Nanobody design against a DUF721 domain-containing protein

The target, a DUF721 domain-containing protein from Actinomycetota: MTPWQPDPPPDPGPRRLDESLDRLARGIGGPSATALGGVFTRWAEVVGEQVAAHATPLSLASGKLVVSVDHPTWATELRYLQSVVLGRLDEAVGQGVVRSLEVRVRPR

The starting nanobody (VHH): EVQLQASGGGLVQAGGSLRLSCAASRSISDFLALGWYRQAPGKQRELVASILNTGTTLYPDSVKGRFAISRDNAENTVYLQMNSLKPEDTAVYYCNTQNYDLRDFWGQGTQVTVSS

Here is the predicted structure of the unmutated complex.
Amino acid sequence: MTPWQPDPPPDPGPRRLDESLDRLARGIGGPSATALGGVFTRWAEVVGEQVAAHATPLSLASGKLVVSVDHPTWATELRYLQSVVLGRLDEAVGQGVVRSLEVRVRPR
Amino acid sequence: EVQLQASGGGLVQAGGSLRLSCAASRSISDFLALGWYRQAPGKQRELVASILNTGTTLYPDSVKGRFAISRDNAENTVYLQMNSLKPEDTAVYYCNTQNYDLRDFWGQGTQVTVSS
């Protein structure tokens, strides 16, 4: 008998995009609202599950993505990793769609 | 790449305690973050504890005060102490690592069952 095999990991697809956030993004209007929706949908794919549990995209305007984090330590790490995040965003939602990252802390 | 194996699950009465262990195939001091997730049947996977490379620990409100994550870098092991267990804590528990390139690695799960 082979040893037991663990279950495969769950699909990491986007899980927190809700209808209220979509309406808010669309209410801002224009191409930035559509681009923000794309970033939000693929966020966990871009930043990984642990970052996605603590960091949320808020807005995208003029290539600047604003992200809220729930702890200052995650703000420090995301700022340090800005080039990695931007590179993965280029792959996920297109070259030059997001050109800079602004990180804000929102404690729970 | 890293191989992760969670263990220490089992059947426990409500109000009881368990300690889960996650053994890593390489040094855990090299990761951005280590964490524990759980998934109950028919539910989405949820984070229950994080420990960052800085030592900072973070918990959702549902387990705060009851669960404690820790690590032993010398043993390449991450722990989850679970106290005051409730039937709603019943799930498969997984450990996870996040690299500095932002990619995740997942371990094999361990079943925790809390009876009323």

The site is mostly helical. One stretch of the target, from V47 to H54, offers backbone groups and the polar side chains of E49 and Q50. A second, from H71 to R88, includes the nonpolar W74, Y80, L81, V84 and V85. The nanobody meets them with all three CDRs and part of its framework.

All structures and binding effects here come from computation, not measurement. Numbering is sequential along each chain, with no antibody scheme. Every mutation is in the nanobody, and each step is made on and compared with the baseline, the best design so far.

Step 1. S to E at position 50, in CDR2, is predicted to compromise binding severely. The serine hydrogen bonds to target Q50, while the glutamate variant yields no reliable complex from which to read contacts. A longer, charged side chain may be hard to accommodate here. The baseline stays.

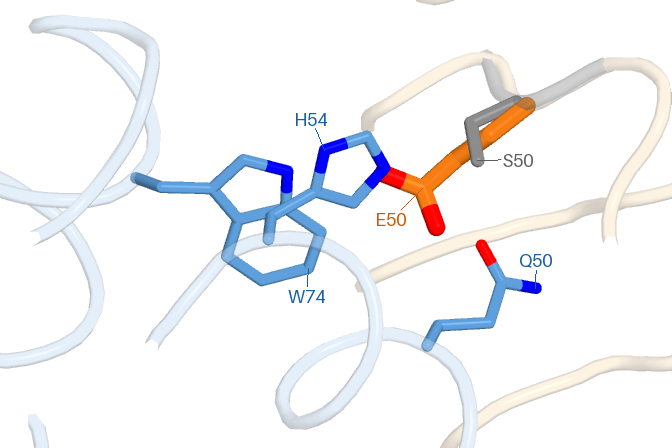
S to E at position 50, with the variant laid onto the earlier pose near target Q50, H54 and W74; in close-ups the old side chain is gray, the new one orange and target residues blue. Each close-up shows one of several predicted models, with close polar atoms joined by dashes; the description keeps to bonds found in a majority of the models.

Step 2. The computed effect of S to N at position 50 is neutral. Asparagine keeps the hydrogen bond to target Q50 and adds one to target H54, and nanobody L58 picks up target W74. The position seems to accept a compact, uncharged polar group, though the extra contacts bring no clear benefit. Serine stays.

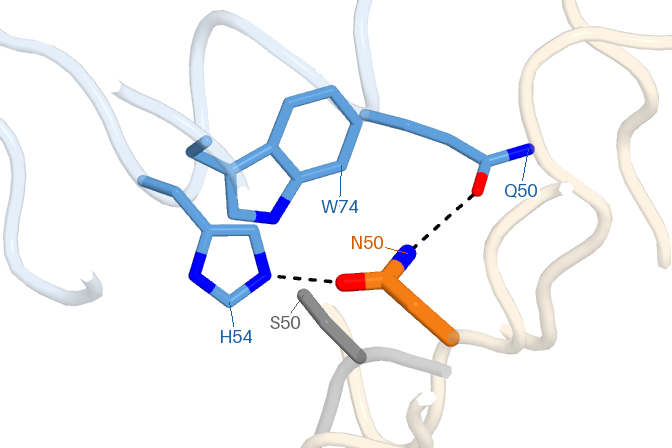
S to N at position 50, with target Q50, H54 and W74.

Step 3. The variant with N to S at position 96 and D to I at position 101, both in CDR3, is expected to bind far less avidly than the baseline. N96 hydrogen bonds to target Q50, which the shorter serine hardly reaches. Position 101 keeps its backbone hydrogen bond to target R88. The pose shifts, and nanobody S50 also loses its bond to target Q50. Loosening the hold on that glutamine is a plausible cause, but neither mutation is tested alone. Both are dropped.

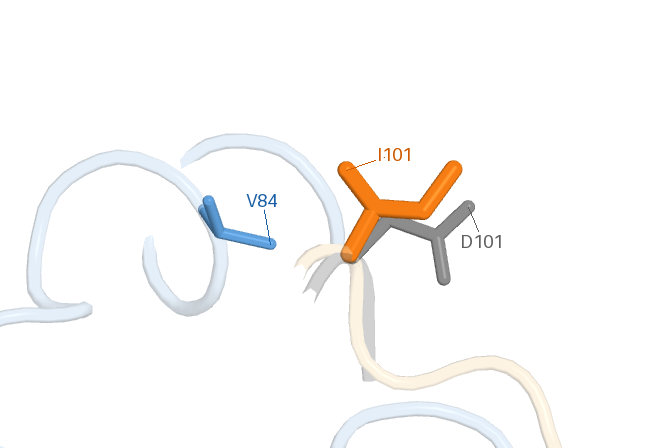
D to I at position 101, with the old binder laid onto the new pose and target V84 drawn.

Step 4. Flag on L to P at position 32, in CDR1: a large predicted affinity loss. Leucine rests against target W74, E77 and L81, and with proline no dependable pose emerges. Proline has less reach, lacks a backbone NH and restricts the loop's shape, any of which could matter. Leucine stays.

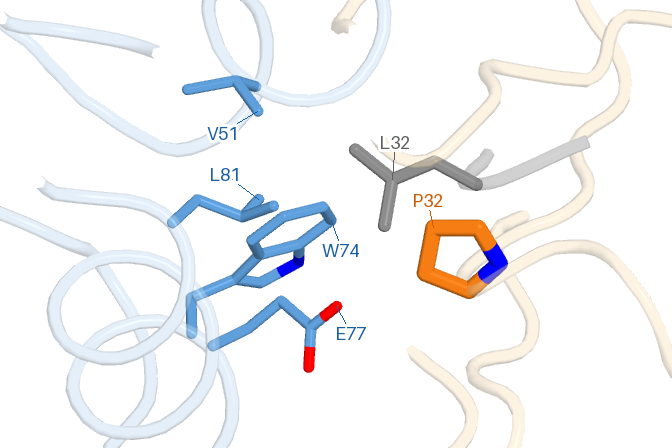
L to P at position 32, with target V51, W74, E77 and L81.

Step 5. In the model, L to F at position 32 appears to compromise binding. Phenylalanine keeps the leucine's three partners and also reaches target V51, but neighbouring nanobody A33 loses target W74. The ring may take up room its neighbour needs, so touching more residues need not mean a better fit. The baseline is unchanged.

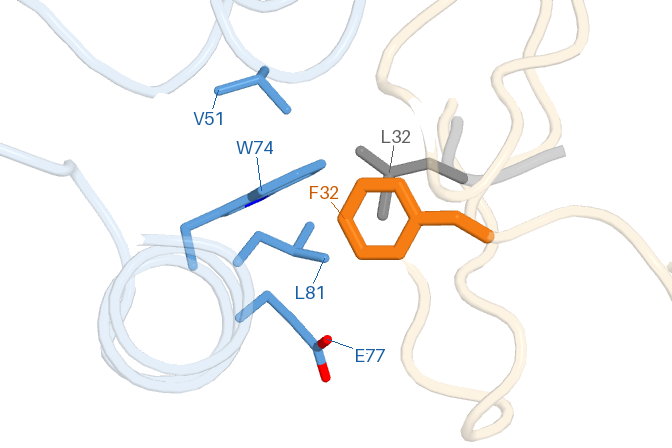
L to F at position 32, with target V51, W74, E77 and L81.

Step 6. The predicted effect of N to H at position 96 is an improvement. Histidine keeps the hydrogen bond to target Q50 and also packs against it. A flat ring with polar nitrogens can do both jobs, which probably explains the gain. It comes despite nanobody Y37 and L47 losing their packing on target E49 and A53, respectively. H96 joins the baseline.

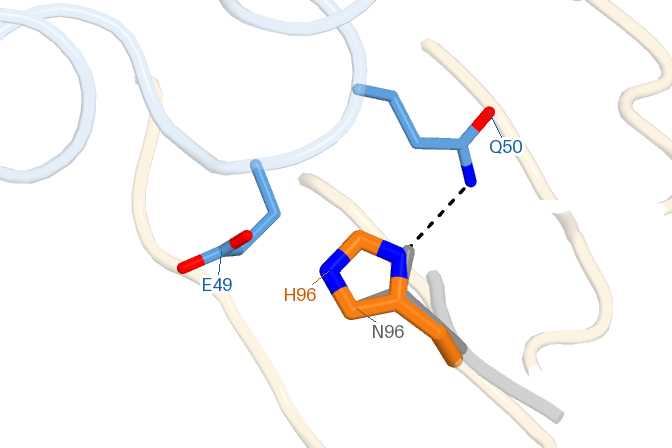
N to H at position 96, with target E49 and Q50.

Step 7. The variant with Q to N at position 98, in CDR3, is predicted to bind much less avidly than the baseline. Glutamine hydrogen bonds to the backbone of target V47, Q50 and V51 and lies against G48. Asparagine retains only the bond to target Q50. It has the same amide on an arm one carbon shorter, so reach appears to be what counts. Glutamine stays.

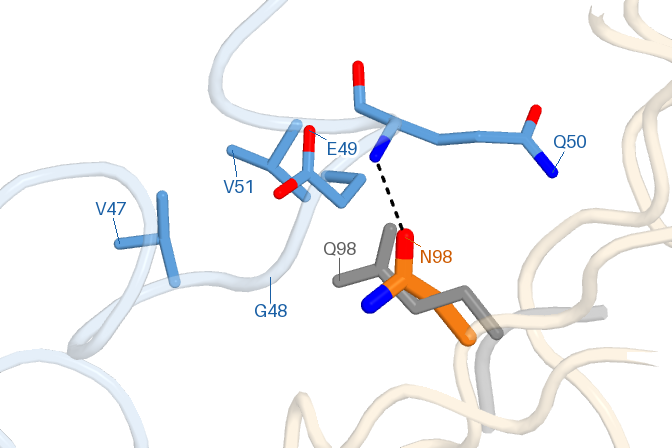
Q to N at position 98, with target V47, G48, E49, Q50 and V51.

Step 8. Flag on L to S at position 34, in CDR1: possibly no change in computed affinity. Leucine only grazes target Q50, while the serine variant hydrogen bonds to it through the nanobody backbone. Nearby, a few contacts form and nanobody Y37 stops packing on target Q50. The side chain at 34 seems to add little directly to the interface, and the mutation is not kept.

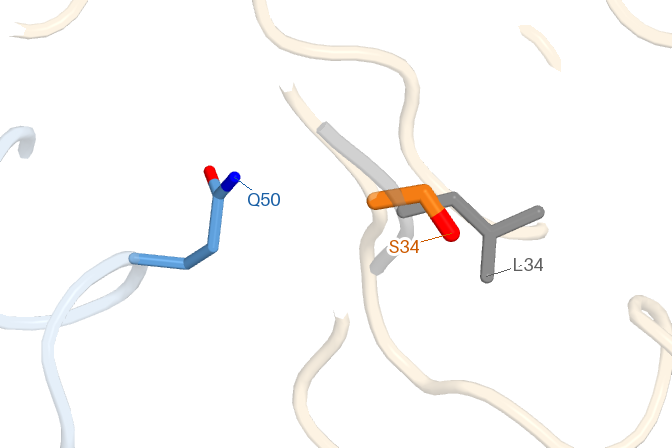
L to S at position 34, with target Q50.

Step 9. By prediction, A to V at position 33, in CDR1, boosts binding. Both residues pack against target Q50 and W74, so valine's two extra methyl groups probably fill that space more snugly. Nanobody L47 also gains contact with target Q50, while L102 loses its packing on target V85 and R88. V33 is carried forward alongside H96.

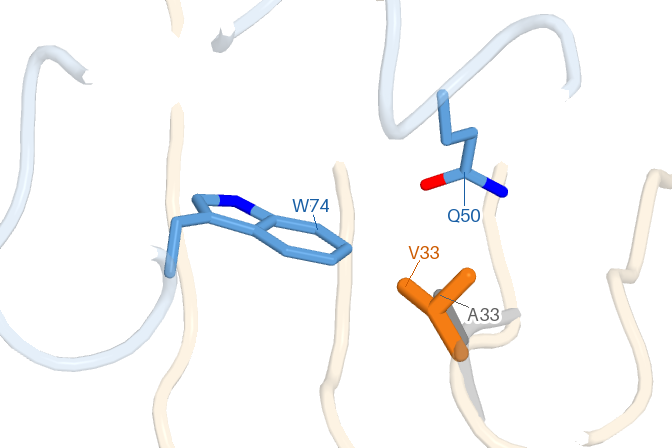
A to V at position 33, with target Q50 and W74.

Step 10. The modelled effect of L to V at position 52, in CDR2, is neutral. Leucine touches target T73 and W74, and the shorter valine touches only W74. This suggests that nonpolar contact with the tryptophan is enough here and that the threonine contact is dispensable. Leucine stays.

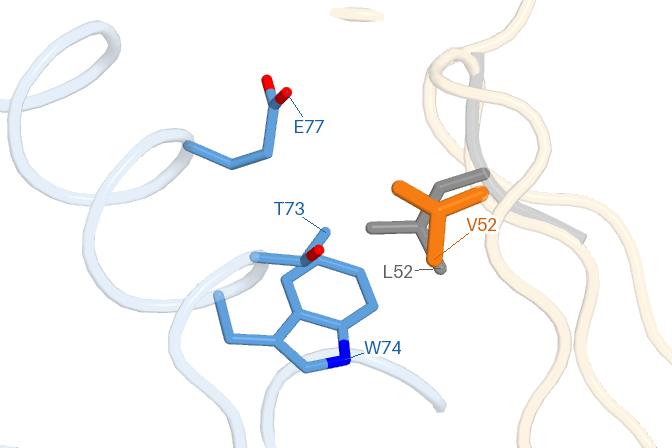
L to V at position 52, with target T73, W74 and E77.

Step 11. The variant with D to I at position 104, in CDR3, is expected to bind far less avidly than the baseline. Aspartate packs on target G48 and E49 and hydrogen bonds to the E49 backbone, although the two acids lie close together. Isoleucine removes that clash of charges but keeps only the G48 contact. Nanobody Q98 also loses its bonds to the backbone of target Q50 and V51. The aspartate seems to support a hydrogen-bond network worth more than the repulsion costs, and it stays.

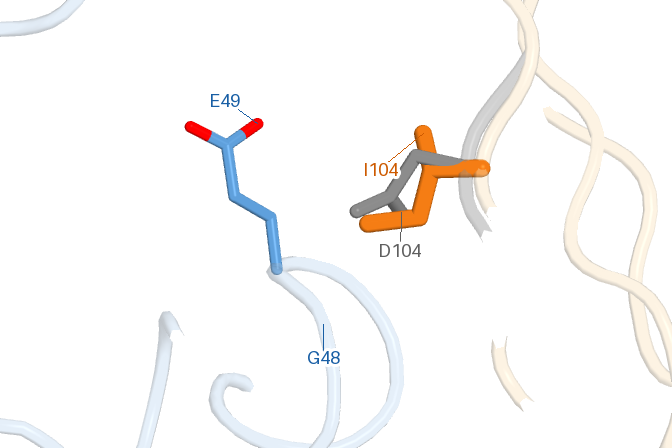
D to I at position 104, with the old binder laid onto the new pose and target G48 and E49 drawn.

Step 12. Flag on H to N at position 96 with Y to L at position 100, both in CDR3: a large predicted affinity loss. Asparagine still hydrogen bonds to target Q50 but no longer packs on it. Tyrosine lies against target L81, whereas leucine only brushes L81 and V84. Nanobody L32 also loses target W74. Undoing step 6 probably accounts for part of the drop, and the tyrosine's share is not isolated. Neither mutation is kept.

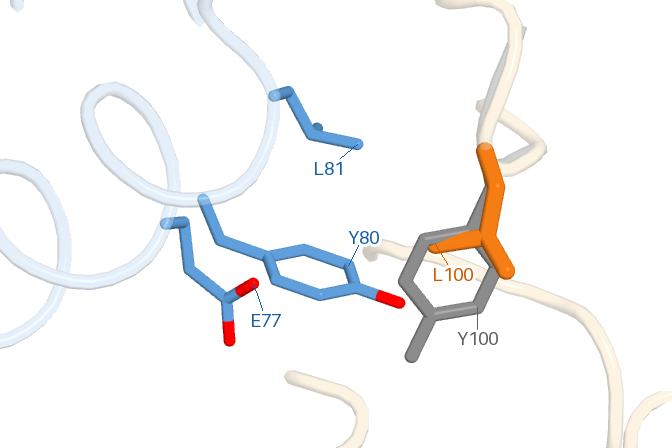
Y to L at position 100, with target E77, Y80 and L81.

Step 13. In the model, L to D at position 34 with L to Y at position 52 appears to compromise binding severely. Aspartate, like the leucine before it, scarcely meets target Q50. Tyrosine packs on target W74 and adds a hydrogen bond to it, but gives up T73, and nanobody L32 loses its own contact with W74. The ring may crowd the tryptophan, or the new charge may unsettle the nanobody at a position that usually faces its core. The two cannot be separated, and both are dropped.

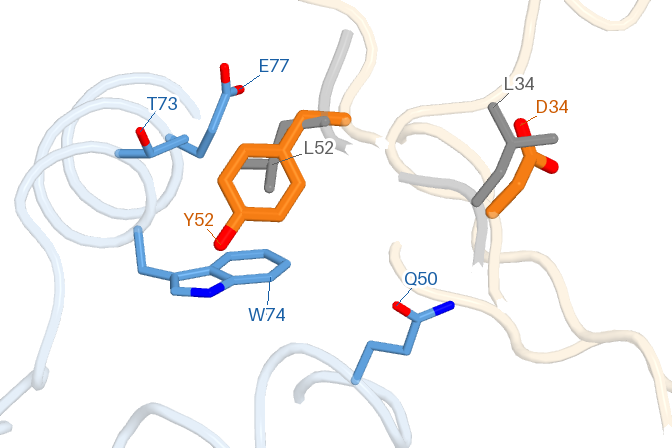
L to Y at position 52 and L to D at position 34, with target Q50, T73, W74 and E77.

Step 14. The computed effect of L to M at position 34 is neutral. Methionine is similarly sized and nonpolar, and makes the same marginal contact with target Q50. Together with step 8, this suggests some tolerance for uncharged side chains here. Leucine stays.

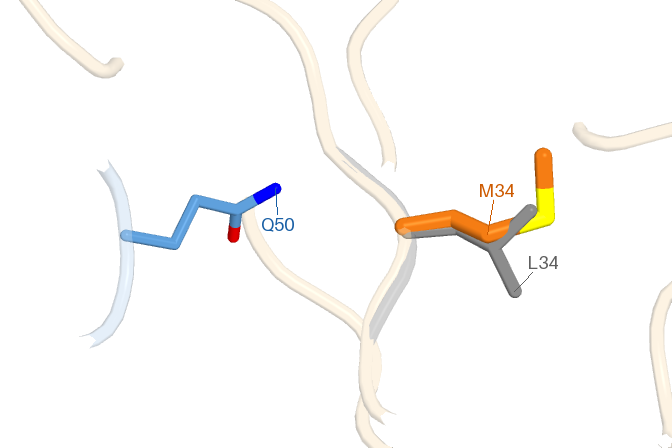
L to M at position 34, with target Q50.

Step 15. The variant with F to L at position 31, in CDR1, and D to R at position 101 is predicted to bind more avidly than the baseline. Neither residue at 31 has a lasting contact with the target, and position 101 keeps the same backbone hydrogen bond to target R88. Nanobody L52 loses target T73. These contacts do not explain the gain, and neither mutation can take the credit alone. Both join the baseline.

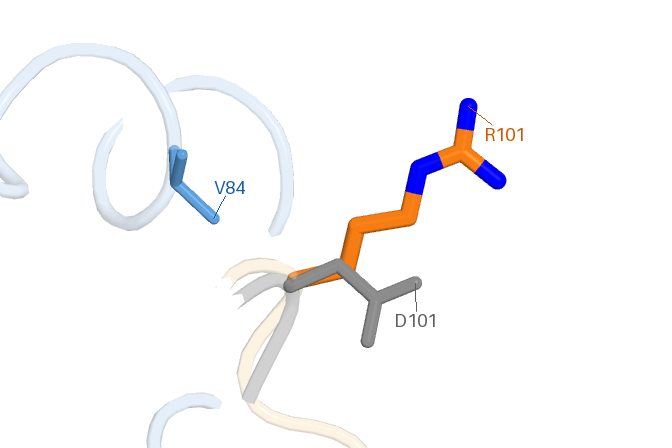
D to R at position 101, with target V84.

Step 16. Flag on T to A at position 56, in CDR2: possibly no change in predicted affinity. Threonine packs on target T73 and alanine hardly touches it, while nanobody L52 regains that contact. As in step 10, this edge of the site seems forgiving. Threonine stays.

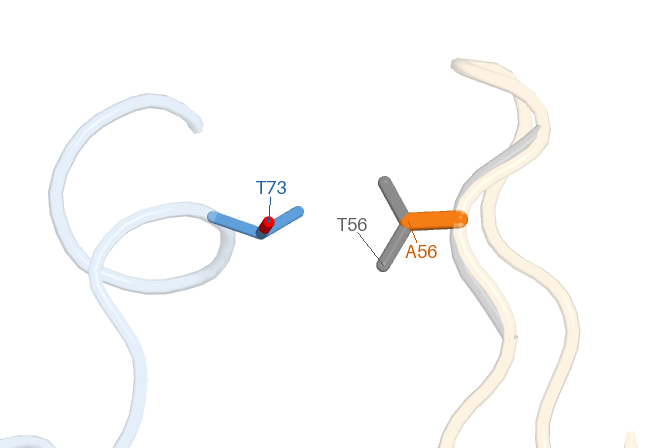
T to A at position 56, with the old binder laid onto the new pose and target T73 drawn.

Step 17. By prediction, R to Q at position 101 appears to be neutral. The hydrogen bond to target R88 persists, as it comes from the nanobody backbone. The gain in step 15 therefore seems not to need a positive charge here, though it could still reflect the loss of aspartate or the mutation at 31. Arginine stays.

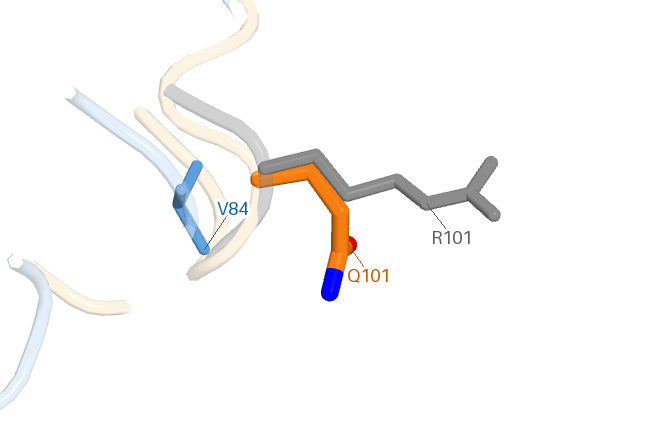
R to Q at position 101, with target V84.

Step 18. The modelled effect of V to Y at position 33 is a large reduction in binding. Valine packs on target Q50 and W74, but tyrosine keeps only Q50. Nanobody H96 loses both its hydrogen bond and its packing with that glutamine, and Y37 loses its packing there too. A salt bridge from nanobody R45 to target E49 does not make up for this. The space seems to suit something larger than alanine but much smaller than tyrosine. Valine stays.

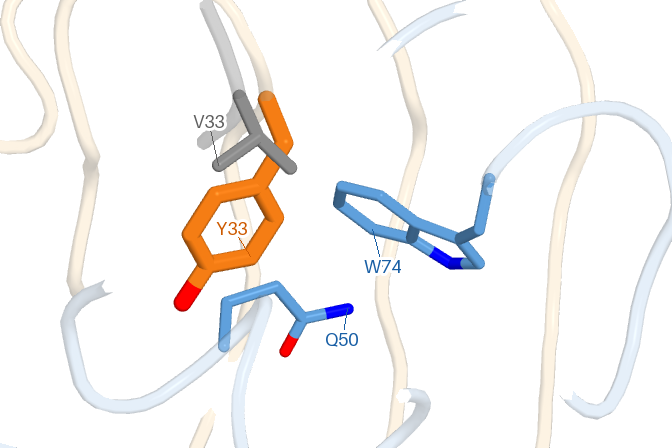
V to Y at position 33, with target Q50 and W74.

The best design is the baseline reached in step 15. It carries F to L at position 31, A to V at position 33, N to H at position 96 and D to R at position 101. Its interface is modelled with confidence, and it is predicted to bind far better than the starting nanobody.

Final sequence: EVQLQASGGGLVQAGGSLRLSCAASRSISDLLVLGWYRQAPGKQRELVASILNTGTTLYPDSVKGRFAISRDNAENTVYLQMNSLKPEDTAVYYCHTQNYRLRDFWGQGTQVTVSS

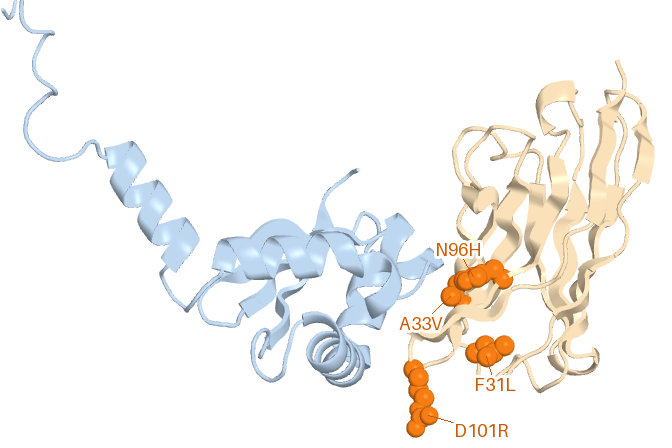
The final complex, with the target pale blue, the nanobody pale orange and the side chains that differ from the start as orange spheres.

The predictions favor a binder that closely surrounds target Q50. On the nanobody, that means histidine at 96 to both hydrogen bond and pack, a compact neutral polar residue such as serine or asparagine at 50, and valine at 33 against target Q50 and W74. Framework Y37 and L47 complete this group. The target backbone from V47 to V51 is best served by the full reach of glutamine at 98 and by aspartate at 104, despite the neighbouring negative charge.

On the target's nonpolar stretch, the predictions favor moderate aliphatic side chains: leucine at 32 against target E77 and L81, and leucine or valine at 52 against target W74. Nanobody Y100 covers target Y80 and L102 covers target V47, V84 and V85, though neither is tested alone. Target R88 is hydrogen bonded by the CDR3 backbone, and arginine or glutamine serves at 101. Positions 34 and 56 have some latitude.

The predictions disfavor aromatic rings at 32 and 33, proline at 32, glutamate at 50, a shorter amide at 98 and isoleucine at 104. Added contacts tend not to help when they come at the expense of the existing hold on target Q50 and W74.